How can a small helical protein grip a surface of strands and loops where charged, polar and greasy side chains lie close together? Covering a polar group strips it of water, so a binder has to offer something in return. The target here is a CGCGG family rSAM-modified RiPP protein from Halobacteria, and the binder has 69 residues.

Target sequence: MASHSHDHGDDHAHGETEPVTDRNHDNSWSANLEKPQYEDDLSLLKRHGIEAVEHTTSGHHVNLVTHKAHGHPEGFLYDALDERFGDEGVEWEYIEQCGCGGHVVRVHVN

Starting binder: QPFTRESALRLLDEIQKTARDPYEAERALVRVFGGSAGRFLRLVFENDPNFNIDLDEYVAKVRAALAAQ

A model of the two together, with the target as the first chain:
């Protein structure tokens, strides 16, 4: 029961406060969520996806390129986006699986 | 389509005017030049920890890498 992961979570959490981007983007951009750090950490991937959208200026979009290890983003990303941005004018569309195996979800900030 | 510095630079000029983001730019390069561009782009970006960029930054980085060849 009691997850010993509190200590492991703290160790796991070390350094994860680093943002996916160090600026607000005033143009449309792509966020690379297929880096090795995301392969075994779906929670970090989702958090950085949300952060990328939060740093995208209204009238622009961000392509979230998700790591293939987690399968199609409909299984994890869409609910996270809806929960965070539900009525905030954020819309997304699935574009395709790229040649590198990652999945591209384009998130428009209206 | 042969992937050369000159042909790639010409396409990048058009991409910068027409693409909406780096993903569209990458797709355009690969569609025109095939696997040669794909291999080159993996080298250009694999060693950059700050990959999260917009179209203008993407094009500038690819131009710089082409000039360094």
């Amino acid at each position: 029961m009691a997850s010993h992961s509190h200590d492991h979570g703290d160790d796991h959490a070390h350094g994860e406060t680093e943002p996916v981007t160090d600026r607000n983007h005033d143009n449309s951009w792509s966020a690379n969520l297929e880096k090795p750090q995301y392969e075994d950490d779906l929670s970090l991937l989702k958090r950085h996806g949300i952060e990328a959208v939060e740093h995208t200026t209204s009238g622009h979009h961000v392509n979230l390129v998700t790591h293939k290890a987690h399968g199609h983003p409909e299984g994890f990303l869409y609910d996270a986006l809806d929960e965070r941005f539900g009525d905030e004018g954020v819309e997304w569309e699935y574009i395709e699986q790229c040649g590198c195996g990652g999945h591209v979800v384009r998130v428009h900030v209206n | 389509q042969p992937f050369t510095r000159e042909s790639a630079l010409r396409l990048l000029d058009e991409i910068q005017k027409t693409a909406r983001d780096p993903y569209e730019a990458e797709r355009a390069l690969v569609r025109v030049f095939g696997g040669s561009a794909g291999r080159f782009l993996r080298l250009v970006f694999e060693n950059d920890p700050n990959f999260n960029i917009d179209l203008d930054e993407y094009v500038a980085k690819v131009r710089a890498a082409l000039a360094a060849q």

All structures and outcomes here come from computer prediction, not from experiment. Each mutant is built on and compared with the baseline, the best design so far.

What happens with serine in place of the binder's Asp21?

Result: A large predicted loss. In the baseline, this loop aspartate rests against target Ser28 and His61, hydrogen bonds to His61 and Asn63, and forms a salt bridge with Arg106. Serine is shorter and uncharged, so it probably cannot sustain that network, although the mutant cannot be placed reliably on the target.

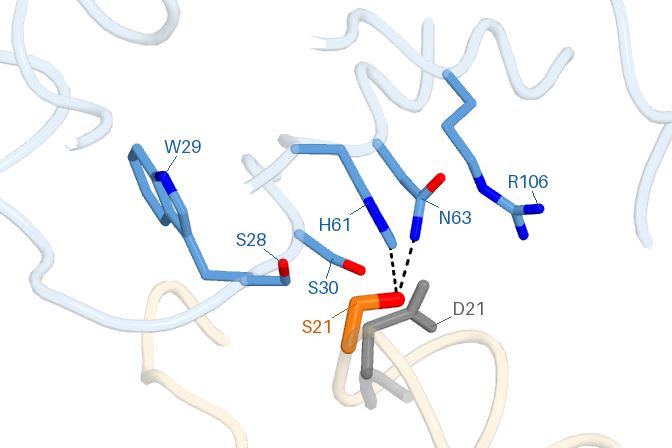
Serine in place of Asp21 near target His61, Asn63 and Arg106, with the old side chain gray, the new one orange and target residues blue. Throughout, dashed lines are the polar contacts of just the one model drawn; the description keeps to bonds found in a majority of the models.

How does the binder fare with lysine in place of Arg20 and aspartate in place of Glu24?

Result: The pair is predicted to strengthen binding greatly, and becomes the baseline. Both charges are conserved: loop residue 20 stays near the like-charged target Arg106, and residue 24, in helix 2, keeps its salt bridge to it. Elsewhere, binder Phe51 gains packing against target Ser30, Ala31 and Val65, while some other contacts lapse. Smaller side chains may let the binder settle differently, but neither substitution can be credited alone.

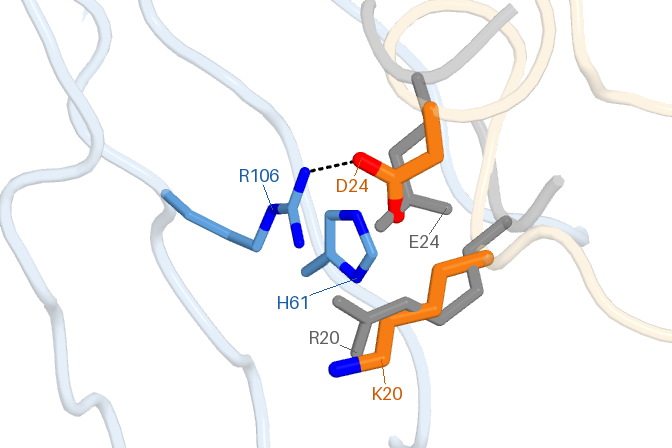
Lysine in place of Arg20 and aspartate in place of Glu24, beside target His61 and Arg106.

What about asparagine in place of Phe51 and tyrosine in place of Asn52, in the binder loop before helix 4?

Result: This is computed to be strongly unfavorable. Residue 51 trades its packing on target Ser30, Ala31, Asn32 and Val65 for hydrogen bonds to Lys35 and the Asn32 backbone. The tyrosine finds new partners, including target Asp22 and Trp29, but the binder shifts and its Asp24 loses the bridge to target Arg106. The added contacts apparently fail to repay those lost.

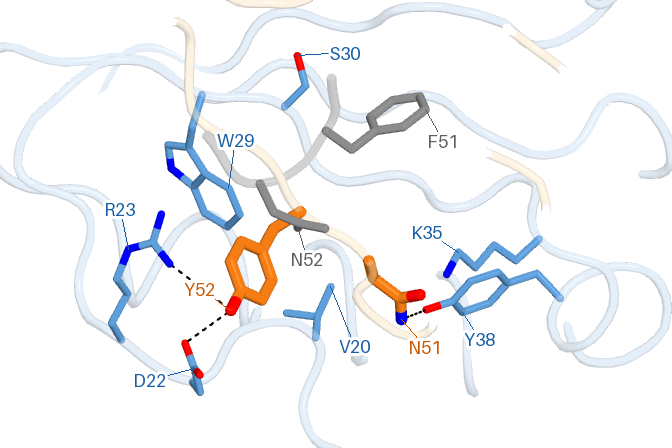
Asparagine in place of Phe51 and tyrosine in place of Asn52, near target Asp22, Arg23, Trp29 and Lys35.

What follows from histidine in place of the binder's Lys20 and methionine in place of Asn52?

Result: Binding is predicted to weaken sharply. Histidine removes a like charge near target Arg106 and only grazes Ser28 and His61. Methionine keeps the backbone hydrogen bonds to target Arg23 and Ser30 and adds packing on Thr21 and Trp29. These contacts do not explain the loss.

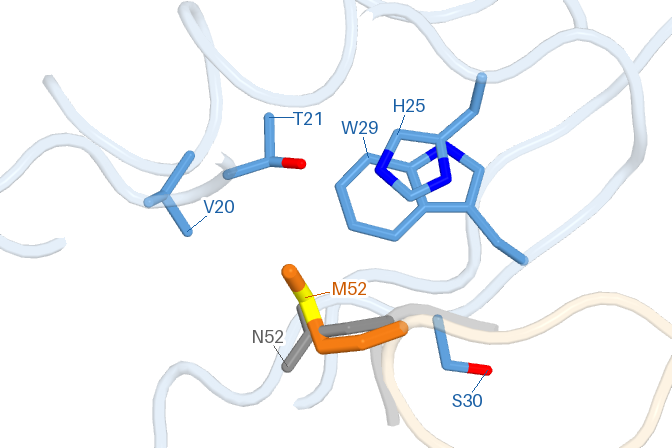
Methionine in place of Asn52, near target Thr21, Trp29 and Ser30.

Suppose the binder takes lysine in place of Arg27, glycine in place of Leu55 and aspartate in place of Glu57?

Result: The combination is predicted to be very damaging. In the baseline, binder Arg27 pairs with target Glu96, and binder Glu57 with target Arg23. Shorter side chains could strain both salt bridges, and glycine could loosen helix 4. With no dependable model of the mutant complex, these remain guesses.

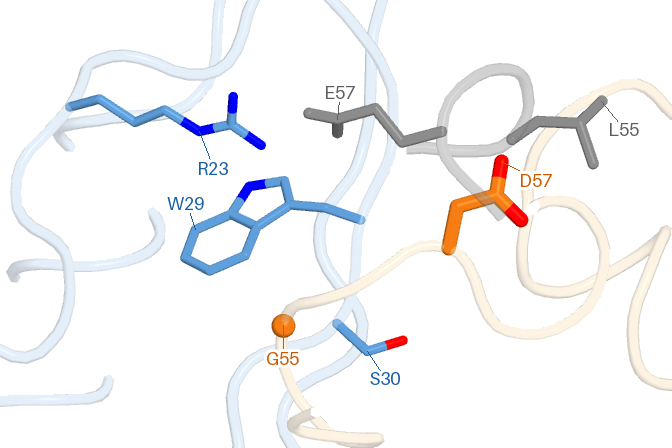
Glycine in place of Leu55 and aspartate in place of Glu57, laid onto the baseline's pose near target Arg23, Trp29 and Ser30.

What does methionine in place of the binder's Arg27 do by itself?

Result: It brings a large predicted loss. The salt bridge from helix 2 to target Glu96 gives way to a glancing contact. Methionine is long but neutral, which suggests that this particular baseline relies on the charge pair.

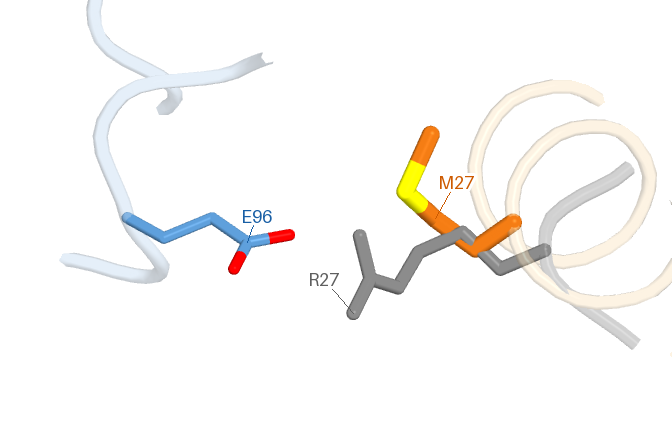
Methionine in place of Arg27, beside target Glu96.

How does tyrosine in place of the binder's Asn50 turn out?

Result: It is predicted to be advantageous and is carried forward. The loop asparagine has no lasting contact, whereas tyrosine brushes target Ser30, Cys98 and Cys100. The ring may cover a little more surface, though such light contacts are only a partial explanation.

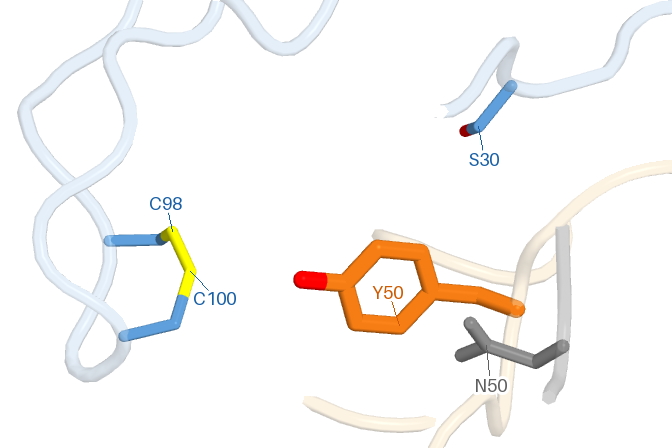
Tyrosine in place of Asn50, near target Ser30, Cys98 and Cys100.

What is the effect of lysine in place of the binder's Asp24?

Result: The substitution is computed to be highly unfavorable. The salt bridge from position 24 to target Arg106 disappears, and binder Asp21 loses its own bridge to that arginine too. A positive charge facing another probably disturbs the whole cluster.

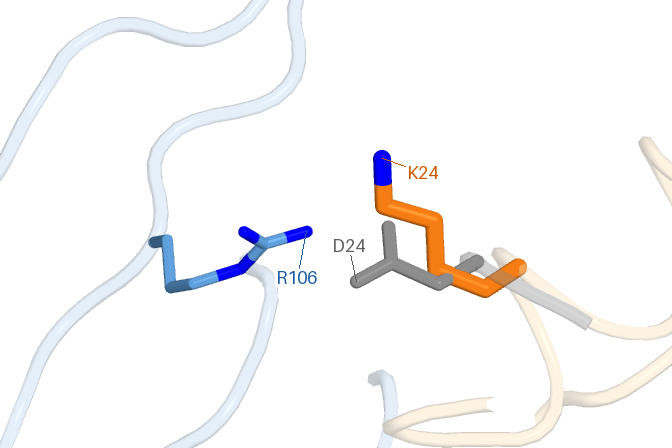
Lysine in place of Asp24, beside target Arg106.

What if the binder carries aspartate in place of Arg39 and glutamate in place of Tyr50?

Result: A large predicted loss. Residue 39, in helix 3, has no persistent target contact in either form. Glutamate gives up the ring's light contacts and just reaches target Lys35. Both substitutions make the binder more negative, which may suit this acid-rich target poorly, but the contacts do not settle the cause.

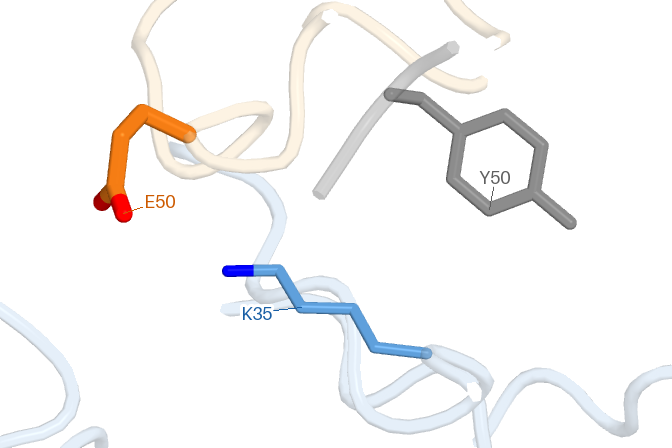
Glutamate in place of Tyr50 near target Lys35, with the old binder laid onto the new pose.

How does the binder respond to alanine in place of Pro22, phenylalanine in place of Tyr23 and glycine in place of Pro49?

Result: A predicted gain, and all three enter the baseline. Without its hydroxyl, residue 23 in helix 2 loses a hydrogen bond to target Glu96, but now lies against Ile95 and Glu96 as well as Val104. Binder Arg27 and Tyr50 also gain packing, while Ala22 and Gly49 make no steady contact. Better nonpolar fit is a plausible cause, though removing two prolines also frees the backbone.

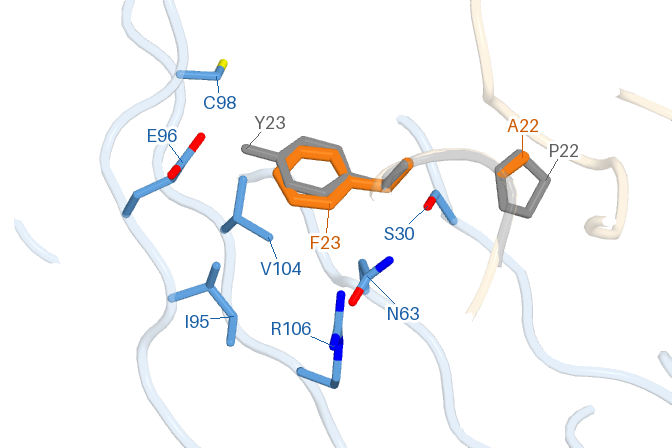
Phenylalanine in place of Tyr23 and alanine in place of Pro22, near target Ile95, Glu96 and Val104.

What comes of methionine in place of Arg27, leucine in place of Phe51 and asparagine in place of Asp54 in the binder?

Result: The set is predicted to be tolerated, and the baseline stays. Leucine keeps contact with target Ser30 and Asn32, and residue 54 still rests on target Asn27. The salt bridge to target Glu96 is lost again, now without a net penalty. The altered baseline or the accompanying substitutions may compensate, but the contacts do not show how.

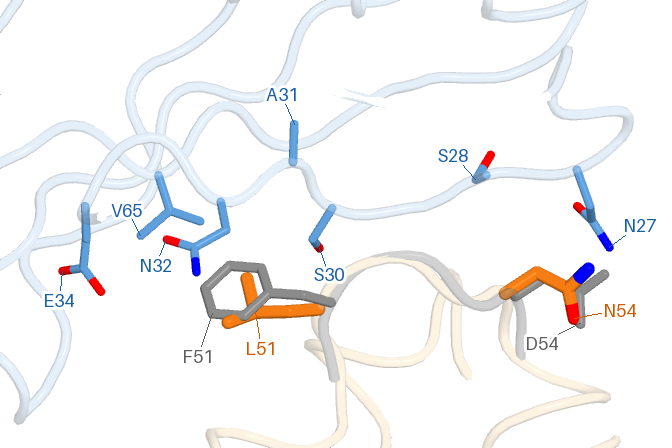
Leucine in place of Phe51 and asparagine in place of Asp54, near target Asn27, Ser30, Asn32 and Val65.

What about tyrosine in place of the binder's Phe23, histidine in place of Phe51 and serine in place of Asp54?

Result: Predicted binding is about the same, so none is kept. Tyrosine regains the hydrogen bond to target Glu96 but leaves Ile95. Histidine still meets target Asn32 and Val65, perhaps because its flat ring partly mimics phenylalanine, and serine maintains the contact with target Asn27.

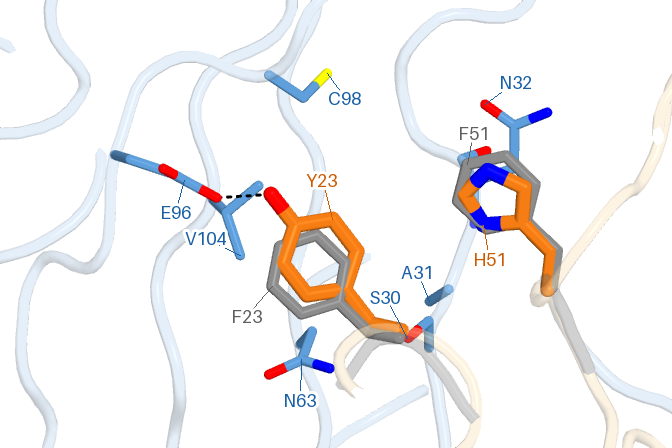
Tyrosine in place of Phe23 and histidine in place of Phe51, near target Asn32, Glu96 and Val104.

How does a binder with serine in place of Phe51, asparagine in place of Ile53 and glutamine in place of Glu57 compare?

Result: These substitutions are predicted to weaken binding greatly. Serine hardly reaches target Ser30 and Asn32, residue 53 loses its faint contacts, and neutral glutamine drops the salt bridge to target Arg23. Lost packing and lost charge pairing may both contribute.

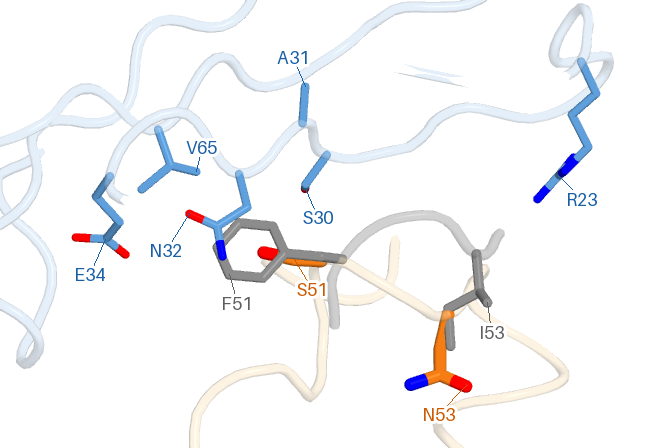
Serine in place of Phe51 and asparagine in place of Ile53, near target Arg23, Ser30, Asn32 and Val65.

What happens with glutamate in place of the binder's Asp24 and asparagine in place of Tyr50?

Result: The pair is computed to be neutral and is not adopted. Glutamate preserves the bridge to target Arg106, while asparagine only skims Ser30, where the tyrosine packs. Both restore starting residues, so the value of a substitution seems to depend on its surroundings.

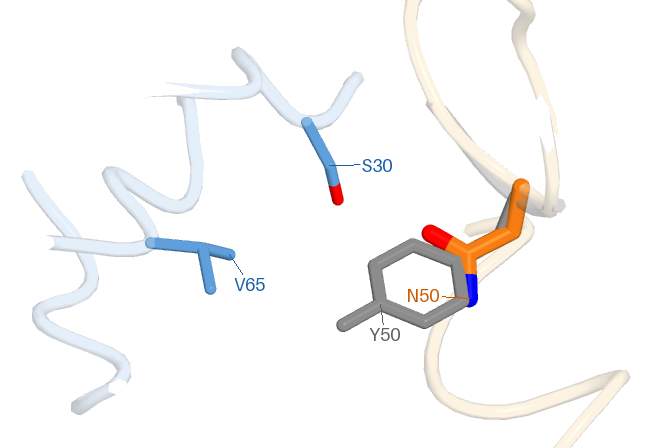
Asparagine in place of Tyr50, near target Ser30 and Val65.

What if the binder has tyrosine in place of Phe23 and phenylalanine in place of Tyr50?

Result: The exchange is predicted to be tolerated, leaving the baseline as it is. Residue 23 swaps some packing for a hydrogen bond to target Glu96. Either ring at position 50 lies against target Ser30, suggesting that the hydroxyl there matters little.

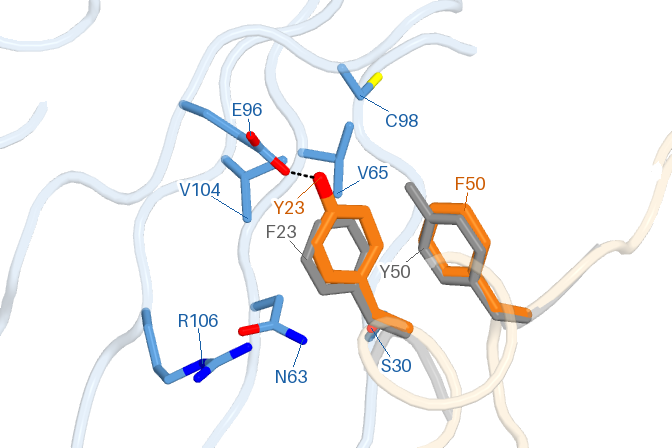
Tyrosine in place of Phe23 and phenylalanine in place of Tyr50, near target Ser30, Glu96 and Val104.

How do leucine in place of the binder's Phe23 and threonine in place of Phe51 fare?

Result: There is little predicted change, and the baseline stands. Leucine contacts target Asn63 instead of Ile95, Glu96 and Val104. Threonine holds on to target Ser30 and Asn32, while binder Tyr50 picks up target Val65, possibly covering for the missing ring.

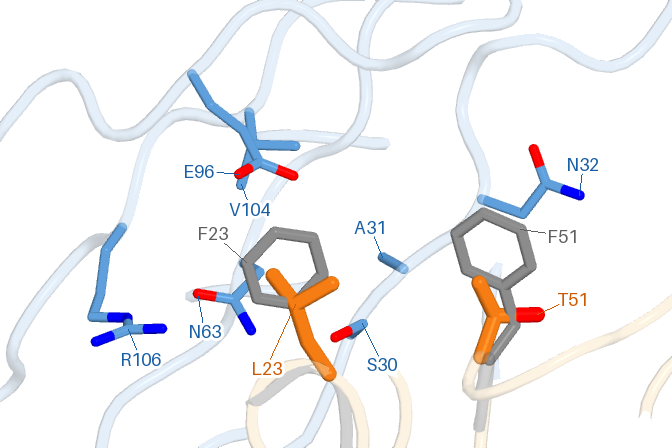
Leucine in place of Phe23 and threonine in place of Phe51, near target Ser30, Asn32, Asn63 and Val104.

What follows from phenylalanine in place of Leu55 and arginine in place of Glu57, in the binder's helix 4?

Result: The pair is predicted to be severely damaging. Residue 55 remains at the fringe of the interface, while the charge reversal at 57 removes its salt bridge to target Arg23. Binder Asp54 pairs with that arginine instead, apparently without making up the difference. The bulkier ring may share the blame.

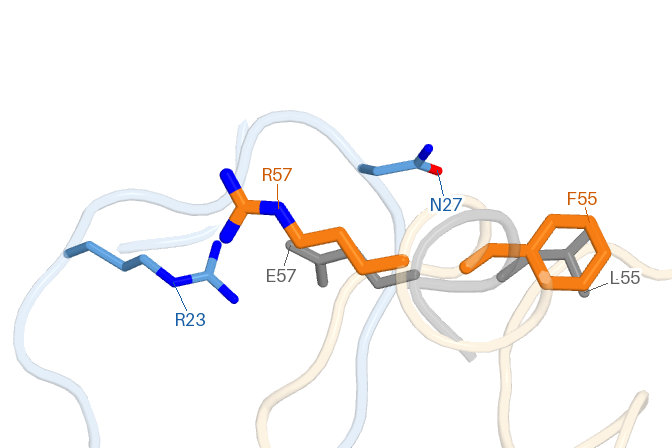
Phenylalanine in place of Leu55 and arginine in place of Glu57, near target Arg23 and Asn27.

What does asparagine in place of the binder's Phe51 do by itself?

Result: It is computed to be unfavorable. Packing across target Ser30, Ala31, Asn32 and Val65 shrinks to Asn32 alone. A small polar amide probably covers this patch less well than the leucine, histidine and threonine tolerated in combination, each of which retains more of it.

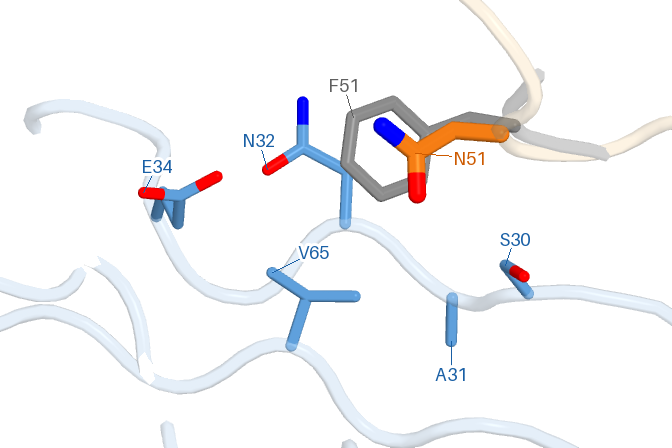
Asparagine in place of Phe51, near target Ser30, Ala31, Asn32 and Val65.

The best design overall, a large predicted gain over the start with a confidently modelled interface, carries Lys20, Ala22, Phe23, Asp24, Gly49 and Tyr50.

Its sequence: QPFTRESALRLLDEIQKTAKDAFDAERALVRVFGGSAGRFLRLVFENDGYFNIDLDEYVAKVRAALAAQ

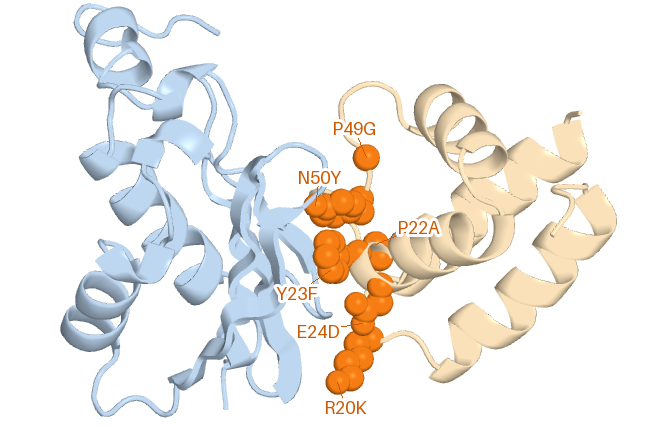
The whole final complex, with the target pale blue, the binder pale orange and side chains that differ from the start as orange spheres.

The predictions favor a binder that meets this target's arginines with acids. Binder Asp21 engages target His61, Asn63 and Arg106, an aspartate or glutamate at binder position 24 joins it on Arg106, and binder Glu57 pairs with target Arg23, though Glu57 is never varied alone. Binder Arg27 is the safer choice opposite target Glu96, even if one combination does without it.

Around these charges, the predictions favor side chains that cover the strands: phenylalanine at binder position 23 over target Ile95, Glu96 and Val104, an aromatic ring at 50 beside target Ser30, and phenylalanine at 51 across target Ser30 to Asn32 and Val65. All three positions accept some alternatives in combination. Binder Asn52, whose backbone bonds to target Arg23 and Ser30, is best left in place. The predictions argue against serine at 21, asparagine at 51, and a positive charge at 24 or, less certainly, at 57.